The starting design is an 82-residue minibinder against a trafficking protein particle complex subunit from Anaeramoeba. It lays two helices against a largely hydrophobic face of the target and pairs a short strand with one of the target's own. All structures and binding effects described here are computed estimates that await experimental confirmation.

Target sequence: MVVYSLYIINKSGGVIYTYFNQKASPQTKSNANANLSIGSVFHSLFTMATTISPVQNSSGIQVLEANNFTLHCLLTVTGTKFFVITDPSHPDPQALLQQIYELYCDDILKNPFYDLEQPIYRHDKTFVLKLQEMIEK

Starting binder: SLSFEELFKELEKLQDELRELLENGIDPIEVSFLEVILGAIKGAYAKKAEAEGEEVEEKKVKAAEKEVKENRVKVKFGKKNN

Backbone model:
């Protein structure tokens, strides 16, 4: 029951936050070029998914199920996007995303000193630790 | 603009970006997940182009369909007006 990765992407395609499970992705090294590419990839994939959706007023892909993983997506009214990639056996990735969004609202959006379009810095231990506990519980 | 040829060109650029993720230190397993997602979008574009009577290169359609079938991909789309 493993979360492989989580991505929080702003409306312009900028990466606000990434999580990579160290057991599943032990070699992943975060850097500026990787973050730019991650943001660009998710922004473009999301945009393109909305143009091919059979649903009127589509918000893009909501769930993608594949052999070895599932993808769940949450789009907020402000354009922030949350993506989680999990093992198919994970009991409820959609509920996890909703809990993560509520934590984001409580700890980030309610804080007047955060710039909502900038990366969440690692030294914000309250949000990051709570988030890791939610993902890894 | 929204021609299917232009959209397939954008998908090729995304594939190049996935290769860059590997070069920038993202684990191959994580990149493989993104490749499957990209393949699903390619397959959906190919199906939509065929349904609308647009010409699409046959090899691109068959490759996308094979990848979707091999990975057993199922996609659910969301609706705005959250």
């Amino acid at each position: 029951m493993v979360v492989y990765s989580l991505y929080i992407i702003n409306k312009s395609g900028g990466v606000i936050y990434t999580y990579f499970n160290q057991k599943a992705s032990p070699q992943t090294k975060s850097n500026a070029n990787a973050n730019l590419s991650i943001g660009s990839v998710f922004h473009s994939l999301f945009t393109m998914a909305t143009t091919i959706s059979p649903v009127q007023n589509s918000s893009g892909i909501q769930v993608l199920e594949a052999n070895n993983f599932t993808l769940h997506c949450l789009l907020t009214v402000t354009g922030t996007k949350f993506f989680v990639i999990t093992d198919p056996s994970h009991p409820d990735p959609q509920a996890l995303l909703q809990q993560i969004y509520e934590l984001y609202c409580d700890d980030i959006l309610k804080n007047p000193f955060y710039d909502l379009e900038q990366p969440i810095y690692r030294h914000d231990k309250t949000f990051v630790l709570k988030l890791q506990e939610m993902i890894e519980k | 603009s929204l021609s299917f040829e232009e959209l397939f060109k954008e998908l090729e650029k995304l594939q190049d970006e996935l290769r860059e993720l590997l070069e920038n230190g993202i684990d191959p397993i994580e990149v493989s997940f993104l490749e499957v997602i990209l393949g699903a979008i390619k397959g959906a574009y190919a199906k939509k182009a065929e349904a609308e009577g647009e010409e699409v290169e046959e090899k691109k359609v068959k490759a996308a369909e094979k990848e979707v079938k091999e990975n057993r991909v199922k996609v659910k789309f969301g609706k705005k007006n959250n």

The binder's first helix follows the target helix bearing Val41, Leu45 and Met48. Its second presents Phe33, Ile37 and Ile41 to a surface that includes target Leu45, Leu64 and Phe69. Binder residues 74 to 78 hydrogen-bond along the target backbone, with Phe77 resting among target Ala49, Pro54 and Ile61. Each mutant is compared with its parent, the best design so far.

Mutating glutamate 20 to methionine, arginine 72 to tyrosine and phenylalanine 77 to tyrosine seems to leave predicted affinity intact. Position 20 has no lasting target contact, Tyr72 only grazes target Asn67, and Tyr77 keeps most of the old ring's neighbours, suggesting room for a hydroxyl. The parent is retained.

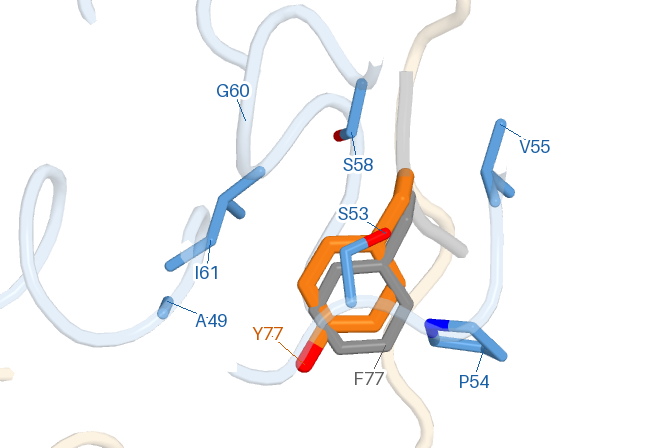
Phenylalanine 77 to tyrosine, with the old side chain gray, the new one orange and target residues, including Ala49, Pro54 and Ile61, blue. In every panel, a dashed line is a polar contact in that particular model; the text counts only contacts that most of the models share.

For leucine 18 to lysine, isoleucine 41 to lysine and lysine 76 to arginine, the prediction is that binding deteriorates sharply. No reliable pose emerges. Leu18 had covered target Val41, and Ile41 target Leu45 and Ile61, so burying charge is the likely cost.

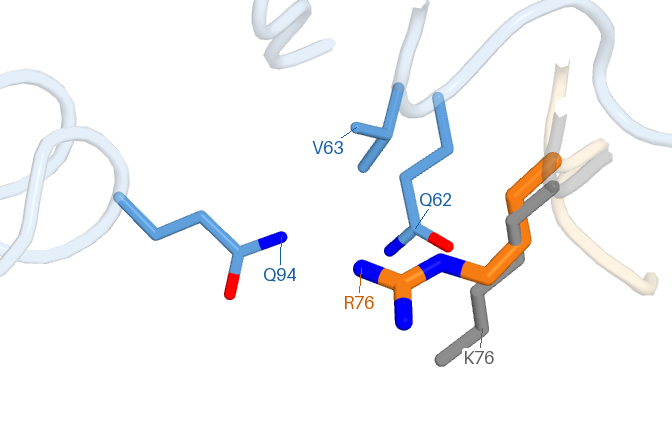
Lysine 76 to arginine, near target Gln62 and Val63.

The predicted affinity of the mutant with isoleucine 26 to proline and arginine 72 to glycine comes out behind the parent's. Pro26 still meets target Ala34, but Gly72 has no side chain to lay against target Asn67. Both mutations also change loop flexibility, and either could be responsible.

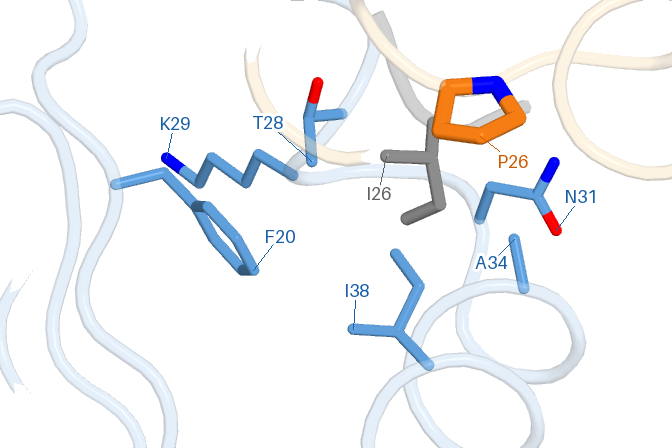
Isoleucine 26 to proline, near target Asn31, Ala34 and Ile38.

With glutamate 30 to aspartate, isoleucine 41 to valine and lysine 76 to tyrosine, computed affinity goes up. Position 30 trades hydrogen bonds with target Ser5 and Tyr7 for one with Ser25, and binder Val41 shifts to target Ala49. Tyr76 preserves the strand pairing, lying over target Val63 and bonding to Glu65, as suits an aromatic ring with a polar tip. Their contributions cannot be separated, and all three enter the new parent.

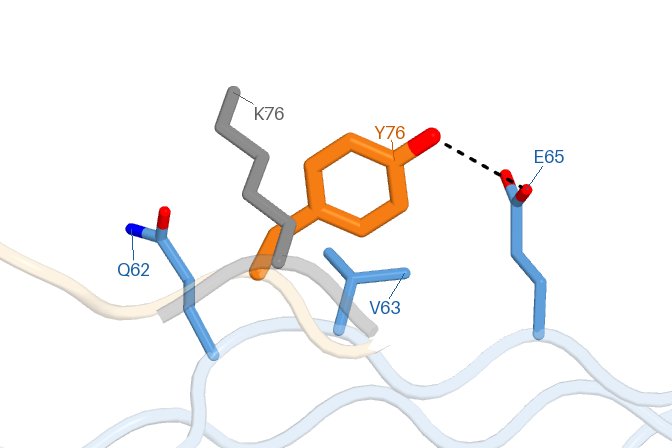
Lysine 76 to tyrosine, near target Gln62, Val63 and Glu65.

Incorporating isoleucine 37 to leucine and lysine 79 to tyrosine is not expected to alter affinity appreciably. Leu37 keeps target Phe42 and Leu45 while exchanging Leu64 for Ile61, and Tyr79 still rests on target Val55. Hydrophobic coverage appears equivalent, and the parent stays.

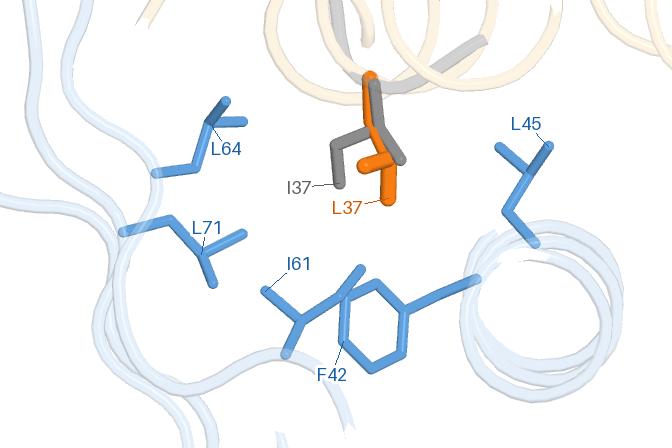
Isoleucine 37 to leucine, among target Phe42, Leu45, Ile61 and Leu64.

The mutant with glutamate 10 to aspartate, glutamate 17 to histidine and arginine 72 to glutamine is predicted to perform far worse than the parent. The shorter Asp10 scarcely reaches target Met48, and binder Tyr76 loses its bond to target Glu65. Yet His17 gains a bond to target Ser37 and Gln72 keeps target Asn67, so the contacts hardly explain so large a drop.

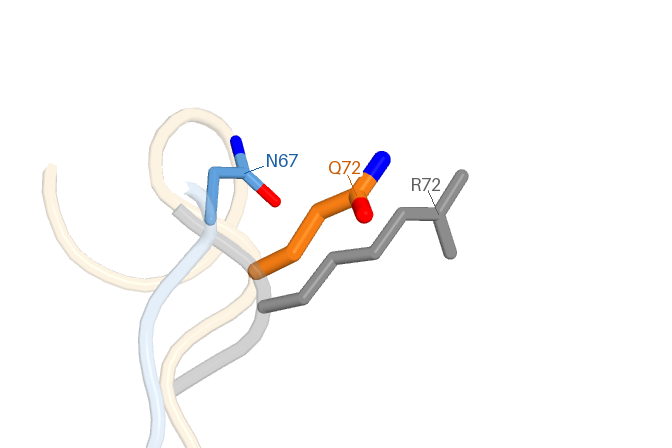
Arginine 72 to glutamine, beside target Asn67.

Changing lysine 48 to isoleucine, lysine 74 to arginine and glycine 78 to threonine seems to diminish modelled affinity. Ile48 gains packing against target Ile52, and Arg74 stays paired. Thr78 rearranges the bonding to target Ser59, while binder Glu70 and Asn71 lose their bonds to target Asn67. The loop may prefer glycine's conformational freedom.

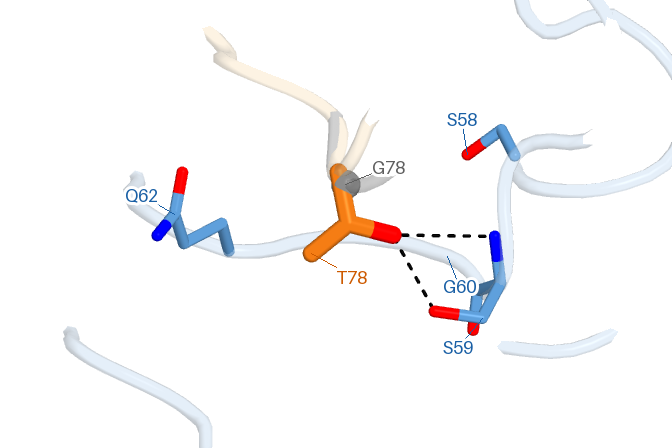
Glycine 78 to threonine, near target Ser58, Ser59, Gly60 and Gln62.

For isoleucine 37 to valine, valine 41 to phenylalanine and lysine 48 to leucine, the computed result is that binding deteriorates severely. The binder can no longer be placed with confidence. A phenyl ring at position 41, where valine met target Ala49, may crowd the helices apart.

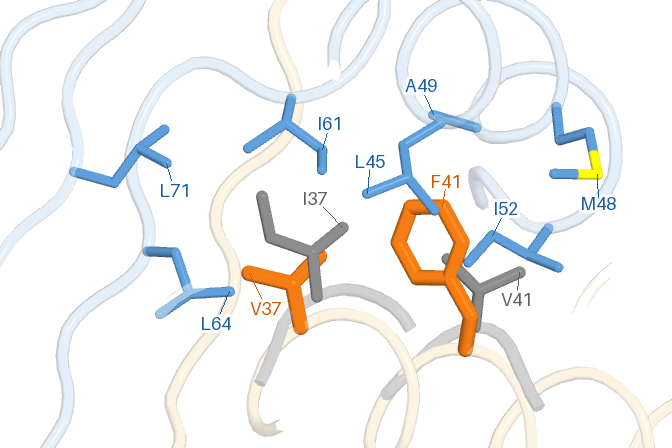
Isoleucine 37 to valine and valine 41 to phenylalanine, near target Leu45, Ala49 and Ile61.

With arginine 72 to threonine and lysine 79 to serine, predicted affinity comes out even with the parent, which is kept. Thr72 hydrogen-bonds to target Asn67, while Ser79 largely releases target Val55. Binder Tyr76 again loses its bond to target Glu65, suggesting that this bond is dispensable.

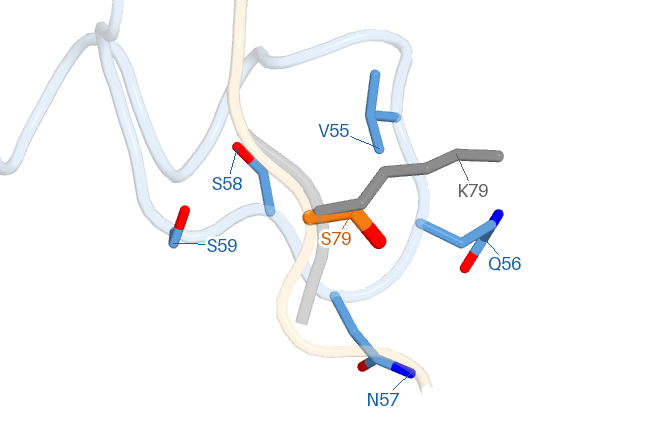
Lysine 79 to serine, along the target loop from Val55 to Ser59.

After glutamate 10 to alanine, leucine 11 to methionine and aspartate 27 to serine, modelled affinity is down. Met11 holds target Met48, but Ala10 almost loses it, and position 27 remains peripheral. Reduced packing here and at target Ala34 and Ile38 may outweigh new bonds from binder Asp30 to target Ser5 and Tyr7.

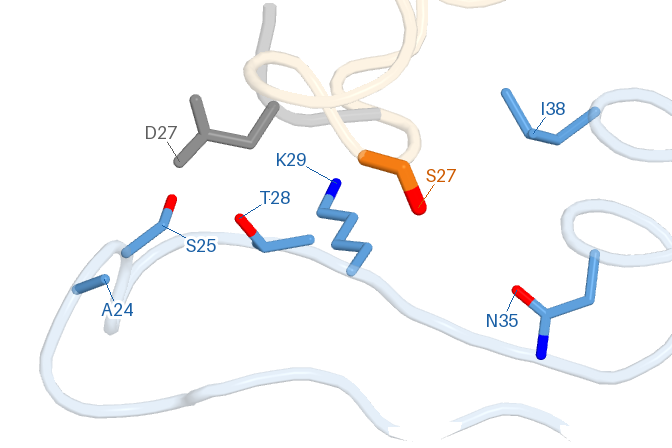
Aspartate 27 to serine, near target Ser25, Thr28, Lys29 and Ile38.

Introducing leucine 21 to tyrosine, leucine 34 to isoleucine and valine 73 to serine is expected to reduce affinity greatly. The three positions give up target Ala34, Val41 and Leu64, respectively. Each loss is hydrophobic, and their sum plausibly accounts for the decline.

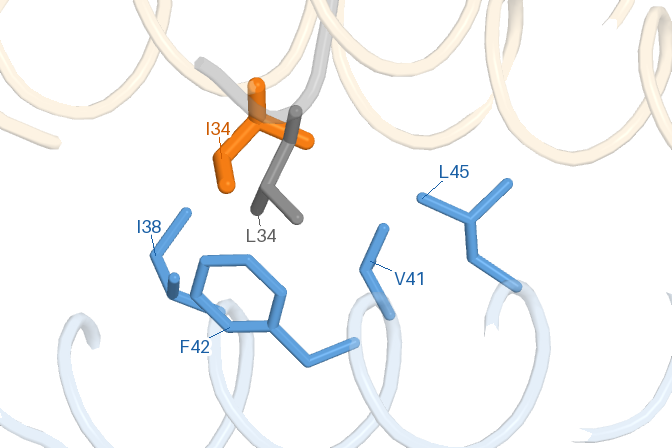
Leucine 34 to isoleucine, among target Ile38, Val41 and Phe42.

The mutant with glutamate 17 to leucine and asparagine 71 to lysine is predicted to perform on par with the parent, and is not adopted. Leu17 covers target Val41 as glutamate did. Binder residues 70 to 72 loosen their hold on target Asn67, a loss that is apparently minor or offset elsewhere.

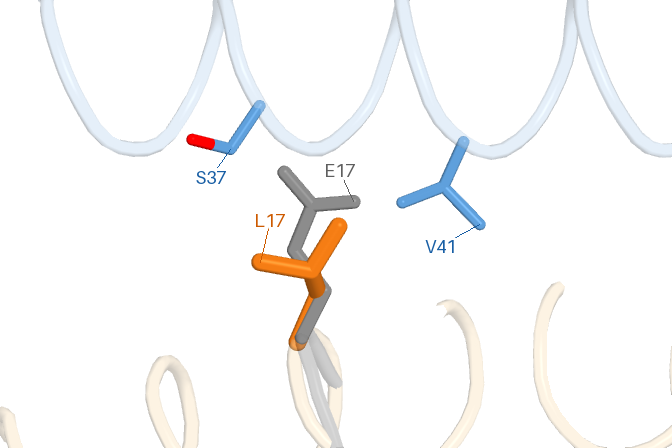
Glutamate 17 to leucine, beside target Ser37 and Val41.

Combining glutamate 10 to arginine, glutamate 17 to aspartate and valine 75 to phenylalanine appears to lower computed affinity. Arg10 retains target Met48, and Phe75 target Ile61 and Leu64, but Asp17 falls almost out of reach of target Val41. That shortening, or the added bulk at position 75, could be the cause.

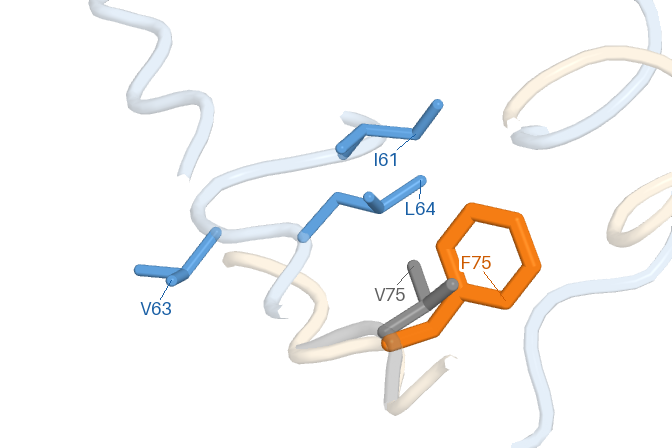
Valine 75 to phenylalanine, near target Ile61, Val63 and Leu64.

For leucine 14 to serine, phenylalanine 33 to valine and tyrosine 76 to lysine, the prediction is that binding weakens greatly. Ser14 surrenders leucine's packing against target Val41, Ser44 and Leu45. Val33 keeps target Phe69, Leu71 and Ile85 but loses Tyr7, Ile38 and Phe83, while Lys76 lets go of target Glu65. No single loss can be assigned the blame.

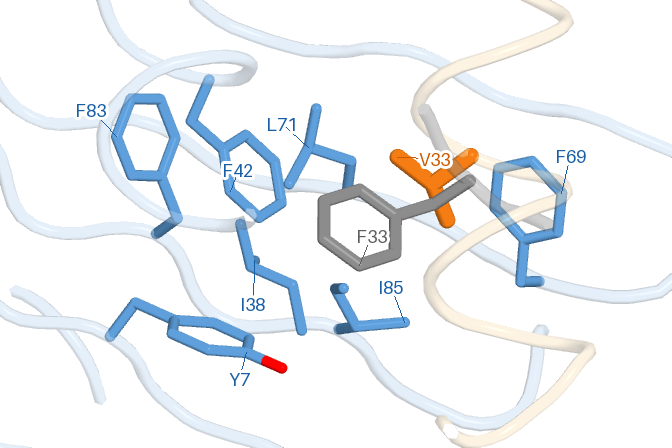
Phenylalanine 33 to valine, among target Phe42, Phe69, Leu71 and Ile85.

With leucine 7 to isoleucine and leucine 14 to aspartate, predicted affinity comes out ahead of the parent. Ile7 stays on target Met48. Unlike serine, Asp14 still packs against target Val41 and Leu45, and it adds a hydrogen bond to target Ser44, while binder Glu17 bonds to target Ser37. A carboxylate may suit this polar rim of the hydrophobic face. Both mutations are carried forward.

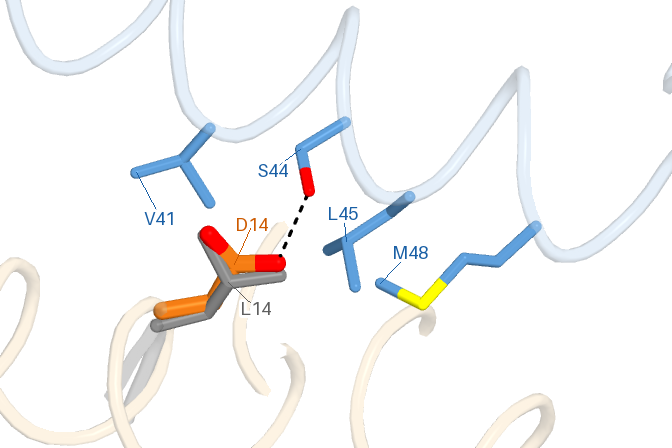
Leucine 14 to aspartate, near target Val41, Ser44 and Leu45.

With leucine 11 to phenylalanine, isoleucine 26 to methionine and asparagine 71 to glutamine, computed affinity goes down. Phe11 adds target Leu45, but Met26 leaves target Asn31 and Ala34 for Phe20 and Ile38, and bonding to target Asn67 thins. The rearranged loop contacts may cost more than the ring gains.

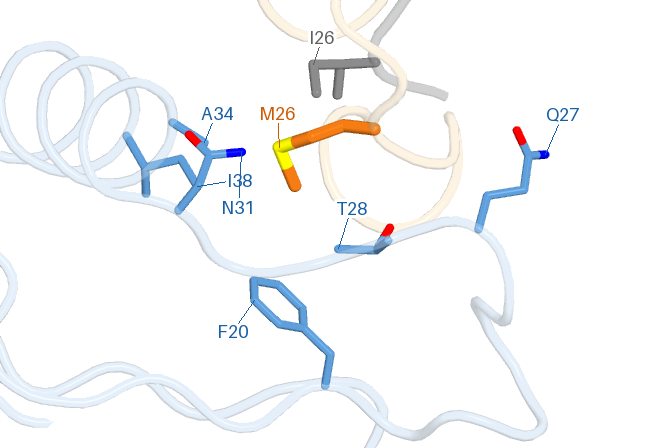
Isoleucine 26 to methionine, near target Phe20, Asn31, Ala34 and Ile38.

Incorporating phenylalanine 33 to valine, isoleucine 37 to threonine and glycine 39 to alanine is expected to boost affinity. Val33 retains target Phe69, Leu71 and Ile85, so the earlier decline involving valine probably depended on its context. Thr37 keeps target Leu45 and Leu64 but loses Phe42. Smaller side chains may let the helix resettle, as binder Ile29 now reaches target Tyr4 and Asp30 bonds to target Ser5 and Tyr7. Ala39 makes no lasting contact but could stabilize the helix. All three are kept.

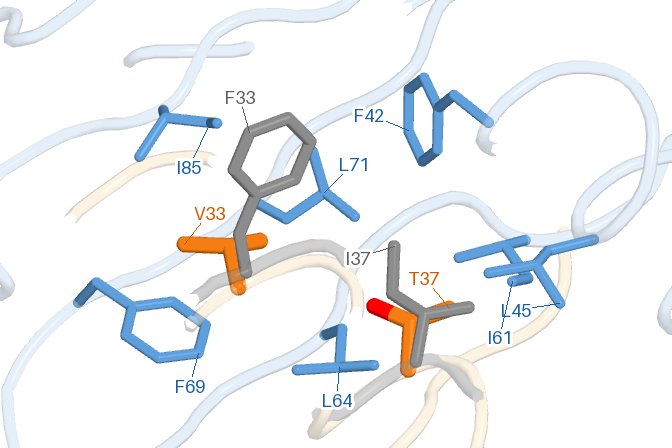
Phenylalanine 33 to valine and isoleucine 37 to threonine, near target Leu45, Leu64, Phe69 and Leu71.

This mutant is the best design overall, predicted to bind far better than the start, with a confidently modelled interface. It carries Ile7, Asp14, Asp30, Val33, Thr37, Ala39, Val41 and Tyr76.

Final binder: SLSFEEIFKELEKDQDELRELLENGIDPIDVSVLEVTLAAVKGAYAKKAEAEGEEVEEKKVKAAEKEVKENRVKVYFGKKNN

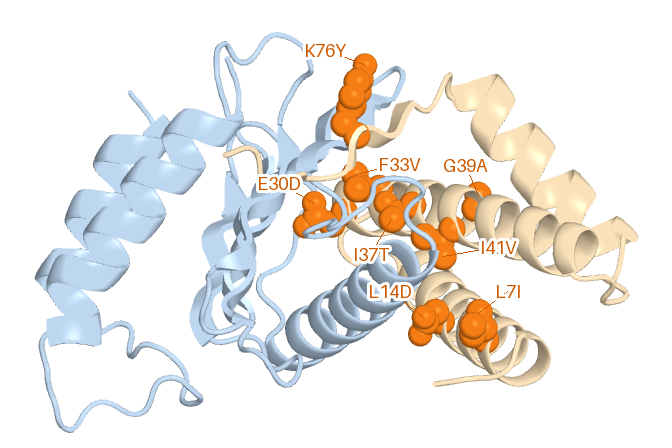
The final complex, with the target pale blue, the binder pale orange and side chains that differ from the start as orange spheres.

The predictions favor a binder that covers the target helix from Ala34 to Met48 with aliphatic side chains at positions 7, 11, 18, 21 and 34, supported by residues longer than aspartate at 10 and 17. At the polar margins they favor aspartate at 14, facing target Ser44, and at 30, facing target Ser5 and Tyr7. Compact, branched residues suit binder positions 33, 37 and 41. Along the strand, the preferred arrangement is intact backbone pairing, valines at 73 and 75, aromatic rings at 76 and 77, and glycine at 78, while 72 and 79 accept several side chains. Because mutations were always combined, these preferences are inferences, as are the apparent hazards: lysine at binder position 18 or 41, a bulky ring at 41, and serine at 14 or 73.